Mutating a nanobody against a GFA family protein

The target is a GFA family protein from Myxococcia, possibly a single domain of it: MTMLSGGCLCGGIRYALHAPIEGMDHCHCSMCRKAHGAAFATYGRVARSGHQLDDDEGLLERYRSSDAVTRSFCRRCGANLLFEHAAMPDAVFVPIGSLDGDPGLRPEAHIFVGSKAVWYDLQDALPRHDAYPPGLAD

Our starting nanobody, numbered sequentially rather than by an antibody scheme, is: QVQLQESGGGLVEAGGSLRLSCLGSGLLSKFDVVGWFRQAPGKEREFVASIFVKTGNTNYADSVKGRFTISRDNAKNTVYLQMSSLKPEDTAVYYCAGEIKYGETVWGQGTQVTVSS

This is the structural model for those sequences.
């Protein structure tokens, strides 16, 4: 078991993970691309009970991007810090780029590749799925 | 290389108290968060408490809330775990751990706490 930490760009919001990251994927869905301004977003799944947020300045802002999804970000610097899905209330998803160190595992797949940016070509050998990883979304 | 060293463990009767110390070989400010974990024989290591070094904000496992208090003394480069109302199920090796900003978790060697009934 490890303790990992990370935060937003300005340093006003910090977090710690004291539970293992249970999986890590590159998500190519259109909302993830827009939320991060990137070809895809890399998320790690963690038990909610193992995620601790430190936000003395009250900078965390929440955006409900769909009926099921809430995305949380720093209102001062714009960094995305958390993805939450109503169907998975005991889990949180952390943008791995916001970690300060090496999580110790590597991305396992590209998901939602049917929505991949047309200007970005996948060049690795990772599995590609049209939806969630196997076992998570049937 | 920053190192952590635990002390203060021992044998105590149920209902008693102990204070564990975690001494850093360098400045605590090199850590973002410092915490205590414990491992009972034959069980996985579990989270006990943590403190964000900069803000002093604390978090606790449900099993210890109201009985244990984590704190820090930056001048002494030390993090403390004050344990009260101890129960036999608190018997474990207690480990101090810290996250260095470059992504390595630093672990202490552990200190044994034994709570007799």
């Amino acid at each position: 078991m490890t303790m990992l930490s990370g935060g937003c760009l300005c340093g006003g919001i910090r977090y710690a993970l004291h539970a293992p990251i249970e999986g890590m994927d590159h998500c190519h869905c259109s909302m993830c691309r827009k939320a991060h301004g990137a070809a895809f977003a890399t998320y790690g799944r963690v038990a909610r009970s193992g995620h601790q947020l430190d936000d003395d300045e009250g900078l965390l802002e929440r955006y409900r991007s769909s009926d099921a999804v809430t995305r949380s970000f720093c209102r001062r610097c714009g960094a995305n810090l958390l993805f939450e899905h109503a169907a998975m209330p005991d889990a949180v998803f952390v943008p791995i780029g916001s970690l300060d160190g090496d999580p110790g595992l590597r991305p396992e797949a590209h998901i939602f590749v049917g929505s991949k940016a047309v200007w970005y070509d996948l060049q690795d050998a990772l599995p590609r799925h049209d939806a969630y990883p196997p076992g998570l979304a049937d | 290389q920053v190192q952590l060293q635990e002390s203060g463990g021992g044998l105590v009767e149920a209902g008693g108290s102990l204070r564990l110390s975690c001494l850093g070989s360098g400045l605590l400010s090199k850590f973002d968060v410092v915490g205590w974990f414990r491992q009972a024989p034959g069980k996985e290591r579990e989270f006990v408490a943590s403190i964000f070094v900069k803000t002093g904000n604390t978090n606790y496992a449900d099993s210890v809330k109201g009985r244990f208090t984590i704190s820090r003394d930056n001048a002494k480069n030390t993090v403390y775990l004050q344990m009260s109302s101890l129960k036999p199920e608190d018997t474990a090796v207690y480990y101090c751990a810290g996250e260095i900003k470059y992504g390595e978790t630093v672990w202490g060697q552990g200190t044994q706490v034994t709570v007799s009934s």

Every structure and outcome here is a computer prediction, and none is measured in an assay.

We begin with K54R/Y102G. The binder's K54, in CDR2, has no steady partner, while Y102, in CDR3, only grazes the target's D100 and G101. Carrying both mutations, the binder is predicted to bind far better than the start, and this design becomes the current lead. R54 forms a salt bridge with target D56, and G102 just brushes target D100. The new charge pair is an appealing explanation, but shedding a bulky tyrosine may also help, and we cannot separate the two.

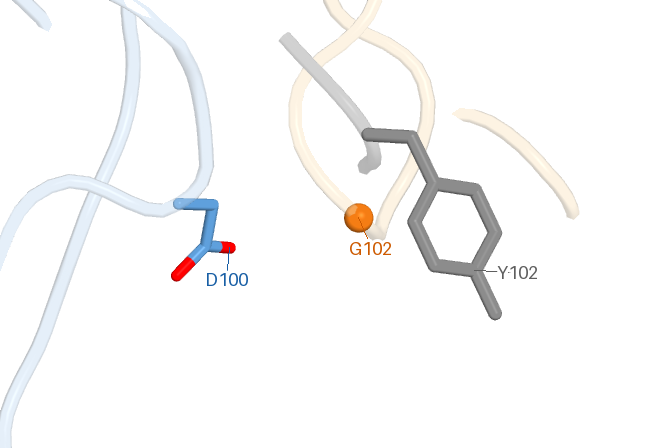
Y102G is shown beside target D100, with the old side chain in gray, the new residue in orange and the target in blue. These views use one predicted model apiece and draw its polar contacts as dashes; some don't hold up in repeat predictions, and the text doesn't count them.

Next comes F52A, in CDR2. The binder's phenylalanine lies across two target strands, touching R14, Y15 and A16 on one and Q52, L53 and D54 on the other. In short, F52A seems to hurt predicted binding badly. The variant has no reliable bound arrangement, probably because a methyl group cannot cover the surface that the ring did.

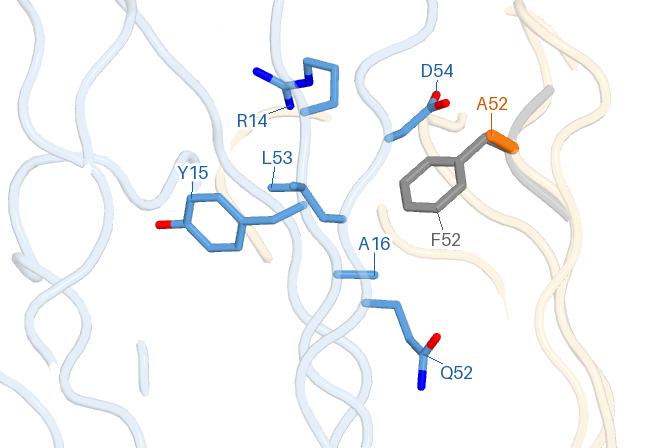
F52A is laid onto the earlier design's pose, with target R14, Y15, A16, Q52, L53 and D54.

Now we turn to CDR3 and E99L/K101R. The binder's E99 rests against target M3, L4 and S5, while K101 makes no lasting contact. Against the target, this variant is predicted to perform worse than the current lead. L99 keeps the same neighbours, and R101 reaches target D100 and R14, bringing its positive charge close to another. The binder's D32 also loses its hydrogen bond and packing with target S5. Either mutation could be responsible.

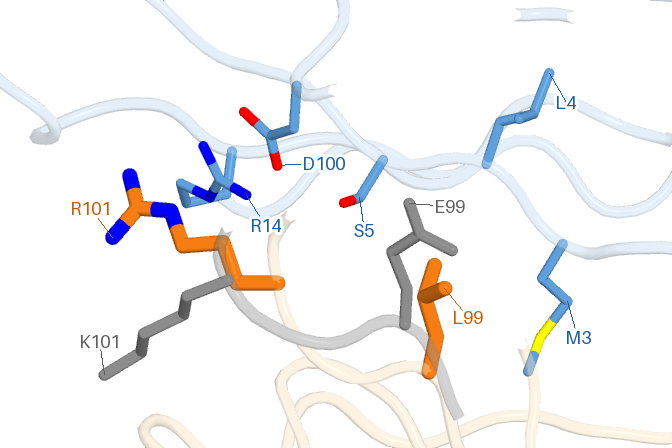
E99L/K101R is shown with target M3, L4, S5, R14 and D100.

The next design takes E99L alone, replacing that same glutamate beside target M3, L4 and S5. With this mutation, the binder is expected to bind far worse than the current lead. Leucine touches the same residues, but the binder's D32 again slips off target S5. A bulky, branched hydrophobic group may fit poorly here. The comparison also suggests that K101R softens the damage in the double mutant.

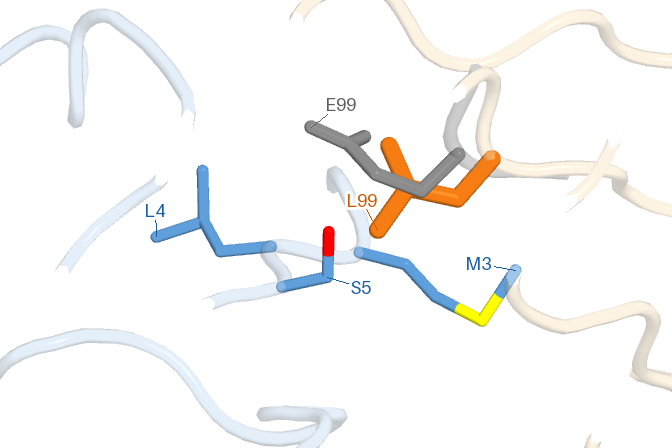
E99L is shown against target M3, L4 and S5.

Staying with the glutamate that faces target M3, L4 and S5, consider E99S. The prediction is that it helps binding, so the current lead now carries K54R/E99S/Y102G. S99 still touches target M3, gives up L4 and makes a hydrogen bond to S5. The benefit might come from that bond, or from having a smaller, uncharged residue against the target's first strand.

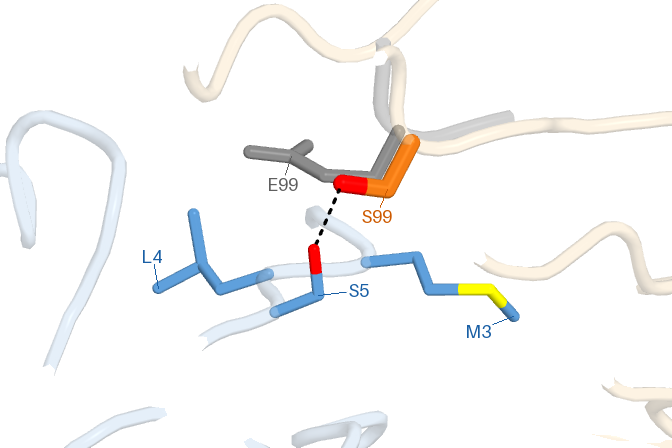
E99S is shown against target M3, L4 and S5.

In CDR1, we have D32P. The binder's aspartate sits against target S5, hydrogen bonds to it and forms a salt bridge with target R14, although the negative target D100 is also close. This variant is modelled to perform worse than the current lead. Proline only skims those residues, and the binder's S99 shifts its hydrogen bond from target S5 to the M3 backbone. The lost polar contacts may matter, as may proline's constraint on the loop.

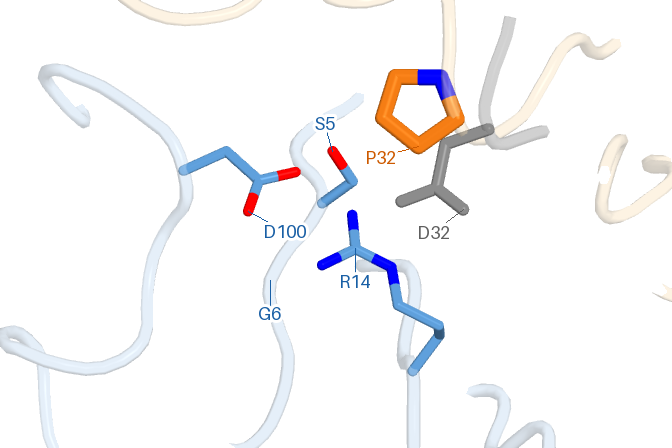
D32P is shown with target S5, G6, R14 and D100.

Back in CDR2, take S50Q/R54Y. The binder's S50 hydrogen bonds to target Q52, and R54 pairs with target D56. Carrying these mutations, the binder is predicted to bind less well than the current lead. Q50 leans on target Q52 without the hydrogen bond, and Y54 finds no steady partner. New hydrogen bonds from the binder's N57 and N59 apparently do not compensate. This fits a useful salt bridge at position 54, though the change at 50 could share the blame.

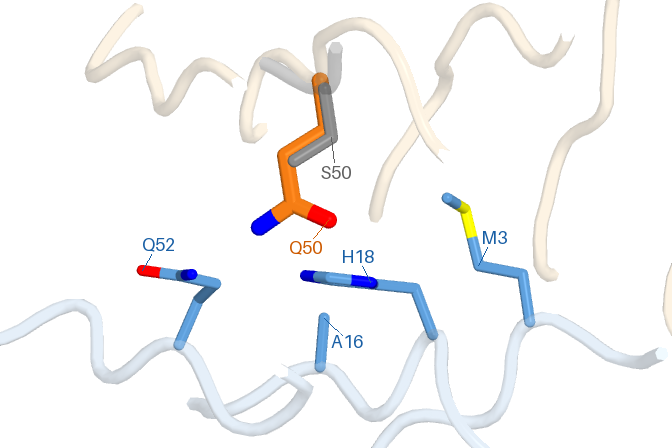
S50Q is shown with target M3, A16, H18 and Q52.

Then there is F52L. In the current lead, the binder's ring covers target Y15, A16, Q52, L53 and D54. Briefly, the mutation seems very damaging to computed binding, and no dependable pose emerges. Leucine is hydrophobic and fairly large, so greasiness alone appears insufficient. These strands probably suit the broad, flat face of an aromatic ring.

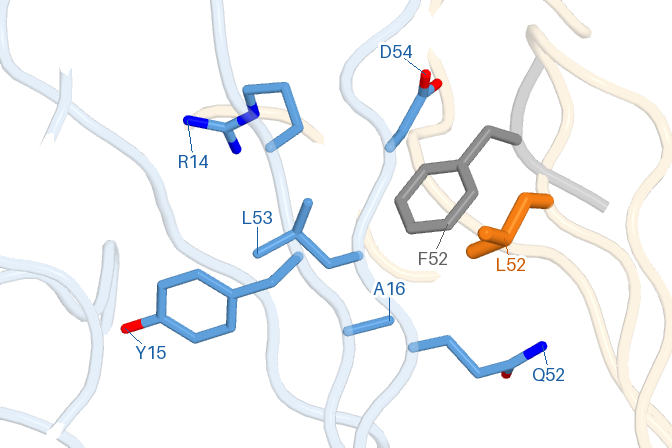
F52L is shown with target R14, Y15, A16, Q52, L53 and D54.

N57Y/S99V changes CDR2 and CDR3 together. The binder's N57 hydrogen bonds to the backbone of target L53, while S99 touches target M3 and bonds to S5. Against the target, this variant is predicted to perform on par with the current lead, which we keep. Y57 lies against target D54, and V99 against target M3, L4 and S5, while the binder's D32 and W107 lose their packing with target S5 and M1, respectively. Neither replaced hydrogen bond looks indispensable, although a gain at one position could hide a loss at the other.

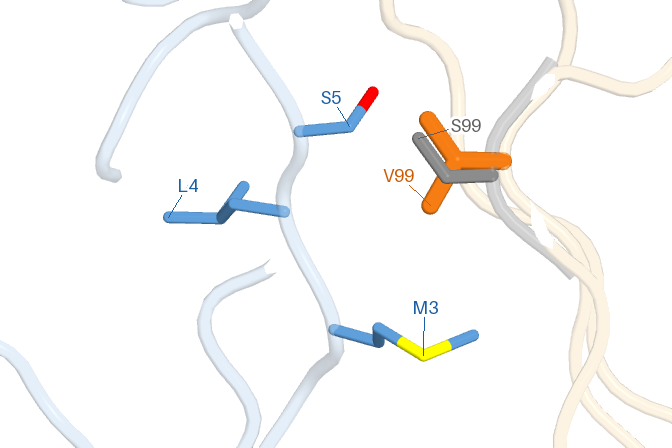
S99V is shown against target M3, L4 and S5.

Further along CDR3 is G103D, at a glycine that lightly brushes target D100 and G101. With aspartate there, the binder is expected to bind worse than the current lead. D103 makes no stable contact, while the binder's K101 settles against target D100, near the positive target R14. The contacts give no clear cause, but the loop may rearrange because it loses glycine's flexibility or because the new acid avoids target D100.

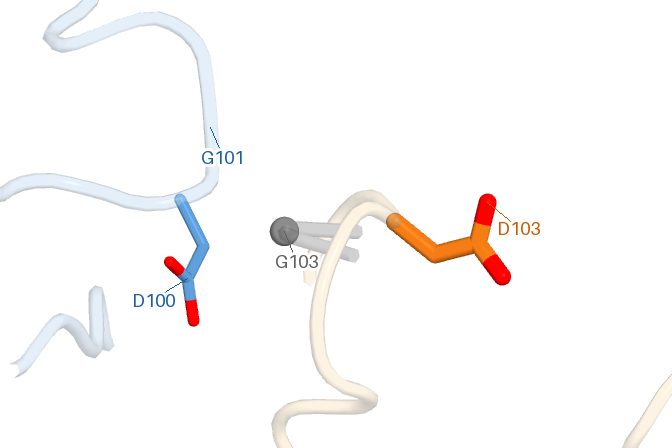
G103D is shown beside target D100 and G101.

Now S99A removes the hydroxyl from the binder's serine, which touches target M3 and hydrogen bonds to S5. The change seems neutral for predicted binding, and serine stays in the current lead. A99 nestles against target M3 and L4, and the binder's N57 gains a hydrogen bond to target D54. Since alanine does about as well without the bond to S5, serine's advantage over glutamate probably comes from being small and uncharged.

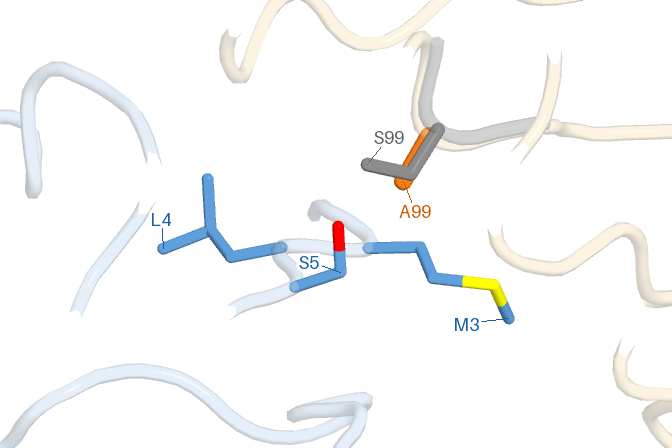
S99A is shown against target M3, L4 and S5.

F52R/T55N puts both its mutations in CDR2. The binder's F52 spans the target strands around A16 and L53, while T55 hydrogen bonds to target D54 and touches both D54 and D56. This variant is computed to perform far worse than the current lead. R52 makes a salt bridge with target D54, but sits against the like-charged R14 and loses Y15, A16, Q52 and L53. N55 bonds to target D56 instead of D54. Given the other substitutions at 52, losing the ring is the likelier cause, though T55N may contribute.

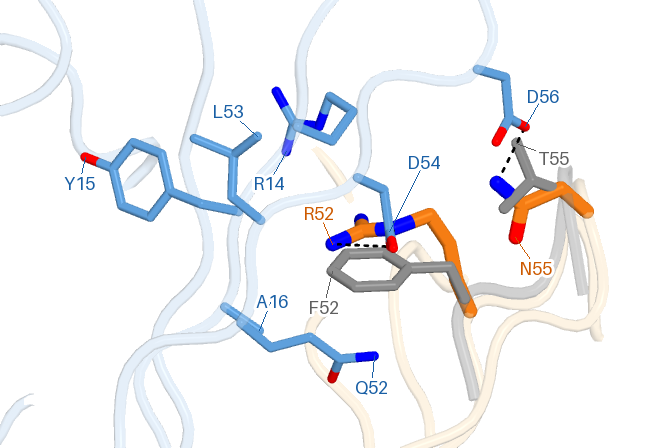
F52R/T55N is shown with target R14, Y15, A16, Q52, L53, D54 and D56.

Consider D32Y/N59Y. The binder's D32 has its bonds to target S5 and R14, and N59, in CDR2, hydrogen bonds to target H18 and touches Q52. Carrying both tyrosines, the binder is predicted to bind much like the current lead, so neither is carried forward. Y32 rests on target R14 and D100, and Y59 keeps target Q52 while bonding to the L53 backbone. The salt bridge at 32 therefore seems replaceable, perhaps because new contacts at either position make up for it.

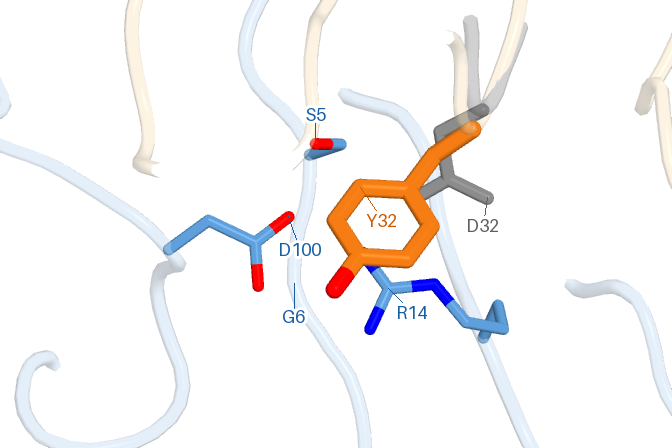
D32Y is shown with target S5, G6, R14 and D100.

In G35L/S99K, both binder positions face target M3. G35, in CDR1, hardly reaches it, while S99 sits against it and bonds to target S5. Put simply, the pair seems to hurt modelled binding. L35 contacts target M3 and H18, and K99 lies along target M3 and L4, bonding to the M3 backbone. However, the binder's V33 loses target M3, and R54 switches its salt bridge from target D56 to D54. The added bulk may be nudging the whole interface out of place.

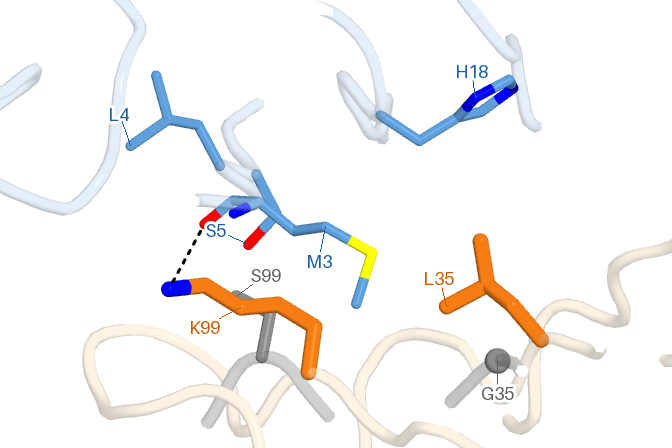
G35L/S99K is shown with target M3, L4, S5 and H18.

T105V swaps a hydroxyl for a methyl in CDR3, where the binder's threonine touches target M3 and hydrogen bonds to its backbone. Against the target, the variant is expected to perform about as well as the current lead, which stays unchanged. V105 makes only glancing contact with target T2, M3 and L4, so the threonine's interactions appear to contribute little.

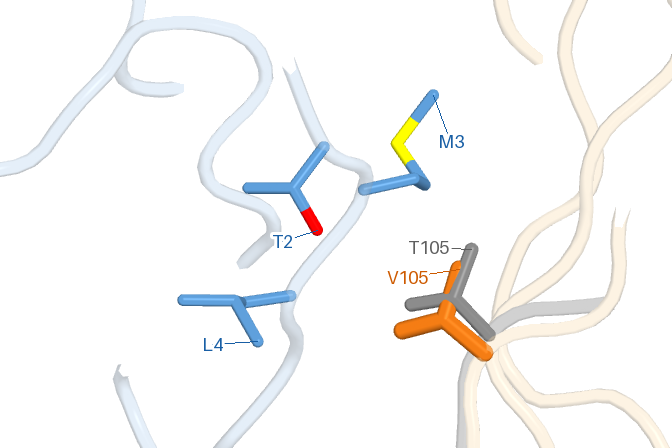
T105V is shown beside target T2, M3 and L4.

Now take D32A/T55L. The binder's D32 engages target S5 and R14, and T55 lies against target D54 and D56, hydrogen bonding to D54. With these mutations, the binder is predicted to bind far worse than the current lead. It cannot be placed on the target with confidence, so there are no new contacts to read. Removing polar partners from both loops, while putting leucine beside acidic residues, is a plausible cause, but neither mutation is tested alone.

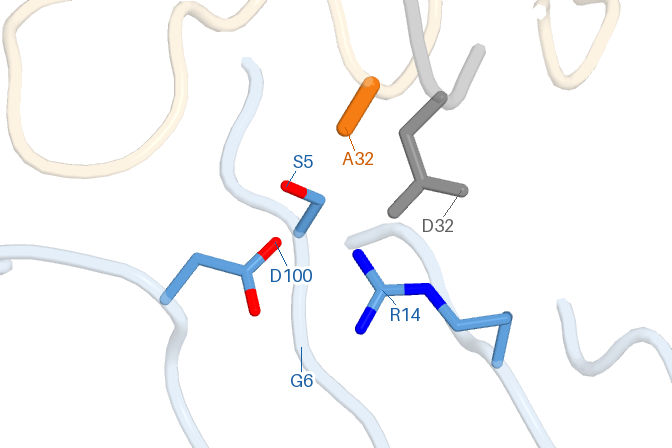
D32A is shown with target S5, G6, R14 and D100.

The best design overall is K54R/E99S/Y102G, which has a confidently modelled interface and is predicted to bind far better than the start. Its sequence is: QVQLQESGGGLVEAGGSLRLSCLGSGLLSKFDVVGWFRQAPGKEREFVASIFVRTGNTNYADSVKGRFTISRDNAKNTVYLQMSSLKPEDTAVYYCAGSIKGGETVWGQGTQVTVSS

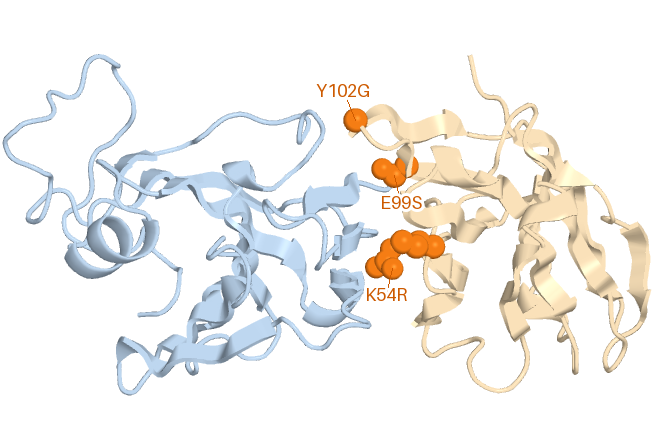
The whole final complex is shown with the target in pale blue, the binder in pale orange and the side chains that differ from the start as orange spheres.

So what does this target want from a binder? Above all, the predictions favor phenylalanine at binder position 52, lying across the target strands around A16 and L53. They favor a small, uncharged residue at 99, such as serine or alanine, beside target M3. They also favor arginine at 54, facing target D56, together with glycine at 102. Around these, the binder's V33, F37 and F47 supply hydrophobic packing around target M3, A16 and H18, though none is tested, and D32, S50 and T55 supply polar contacts. Position 105 accepts valine, and 32, 57 and 59 accept tyrosine in the combinations tried.

The predictions argue against alanine or leucine at 52, leucine at 99, proline at 32 and aspartate at 103. With less certainty, because the mutations come in pairs, they also argue against arginine at 52, adding bulk around target M3, and stripping polar partners from the target's acidic D54 and D56.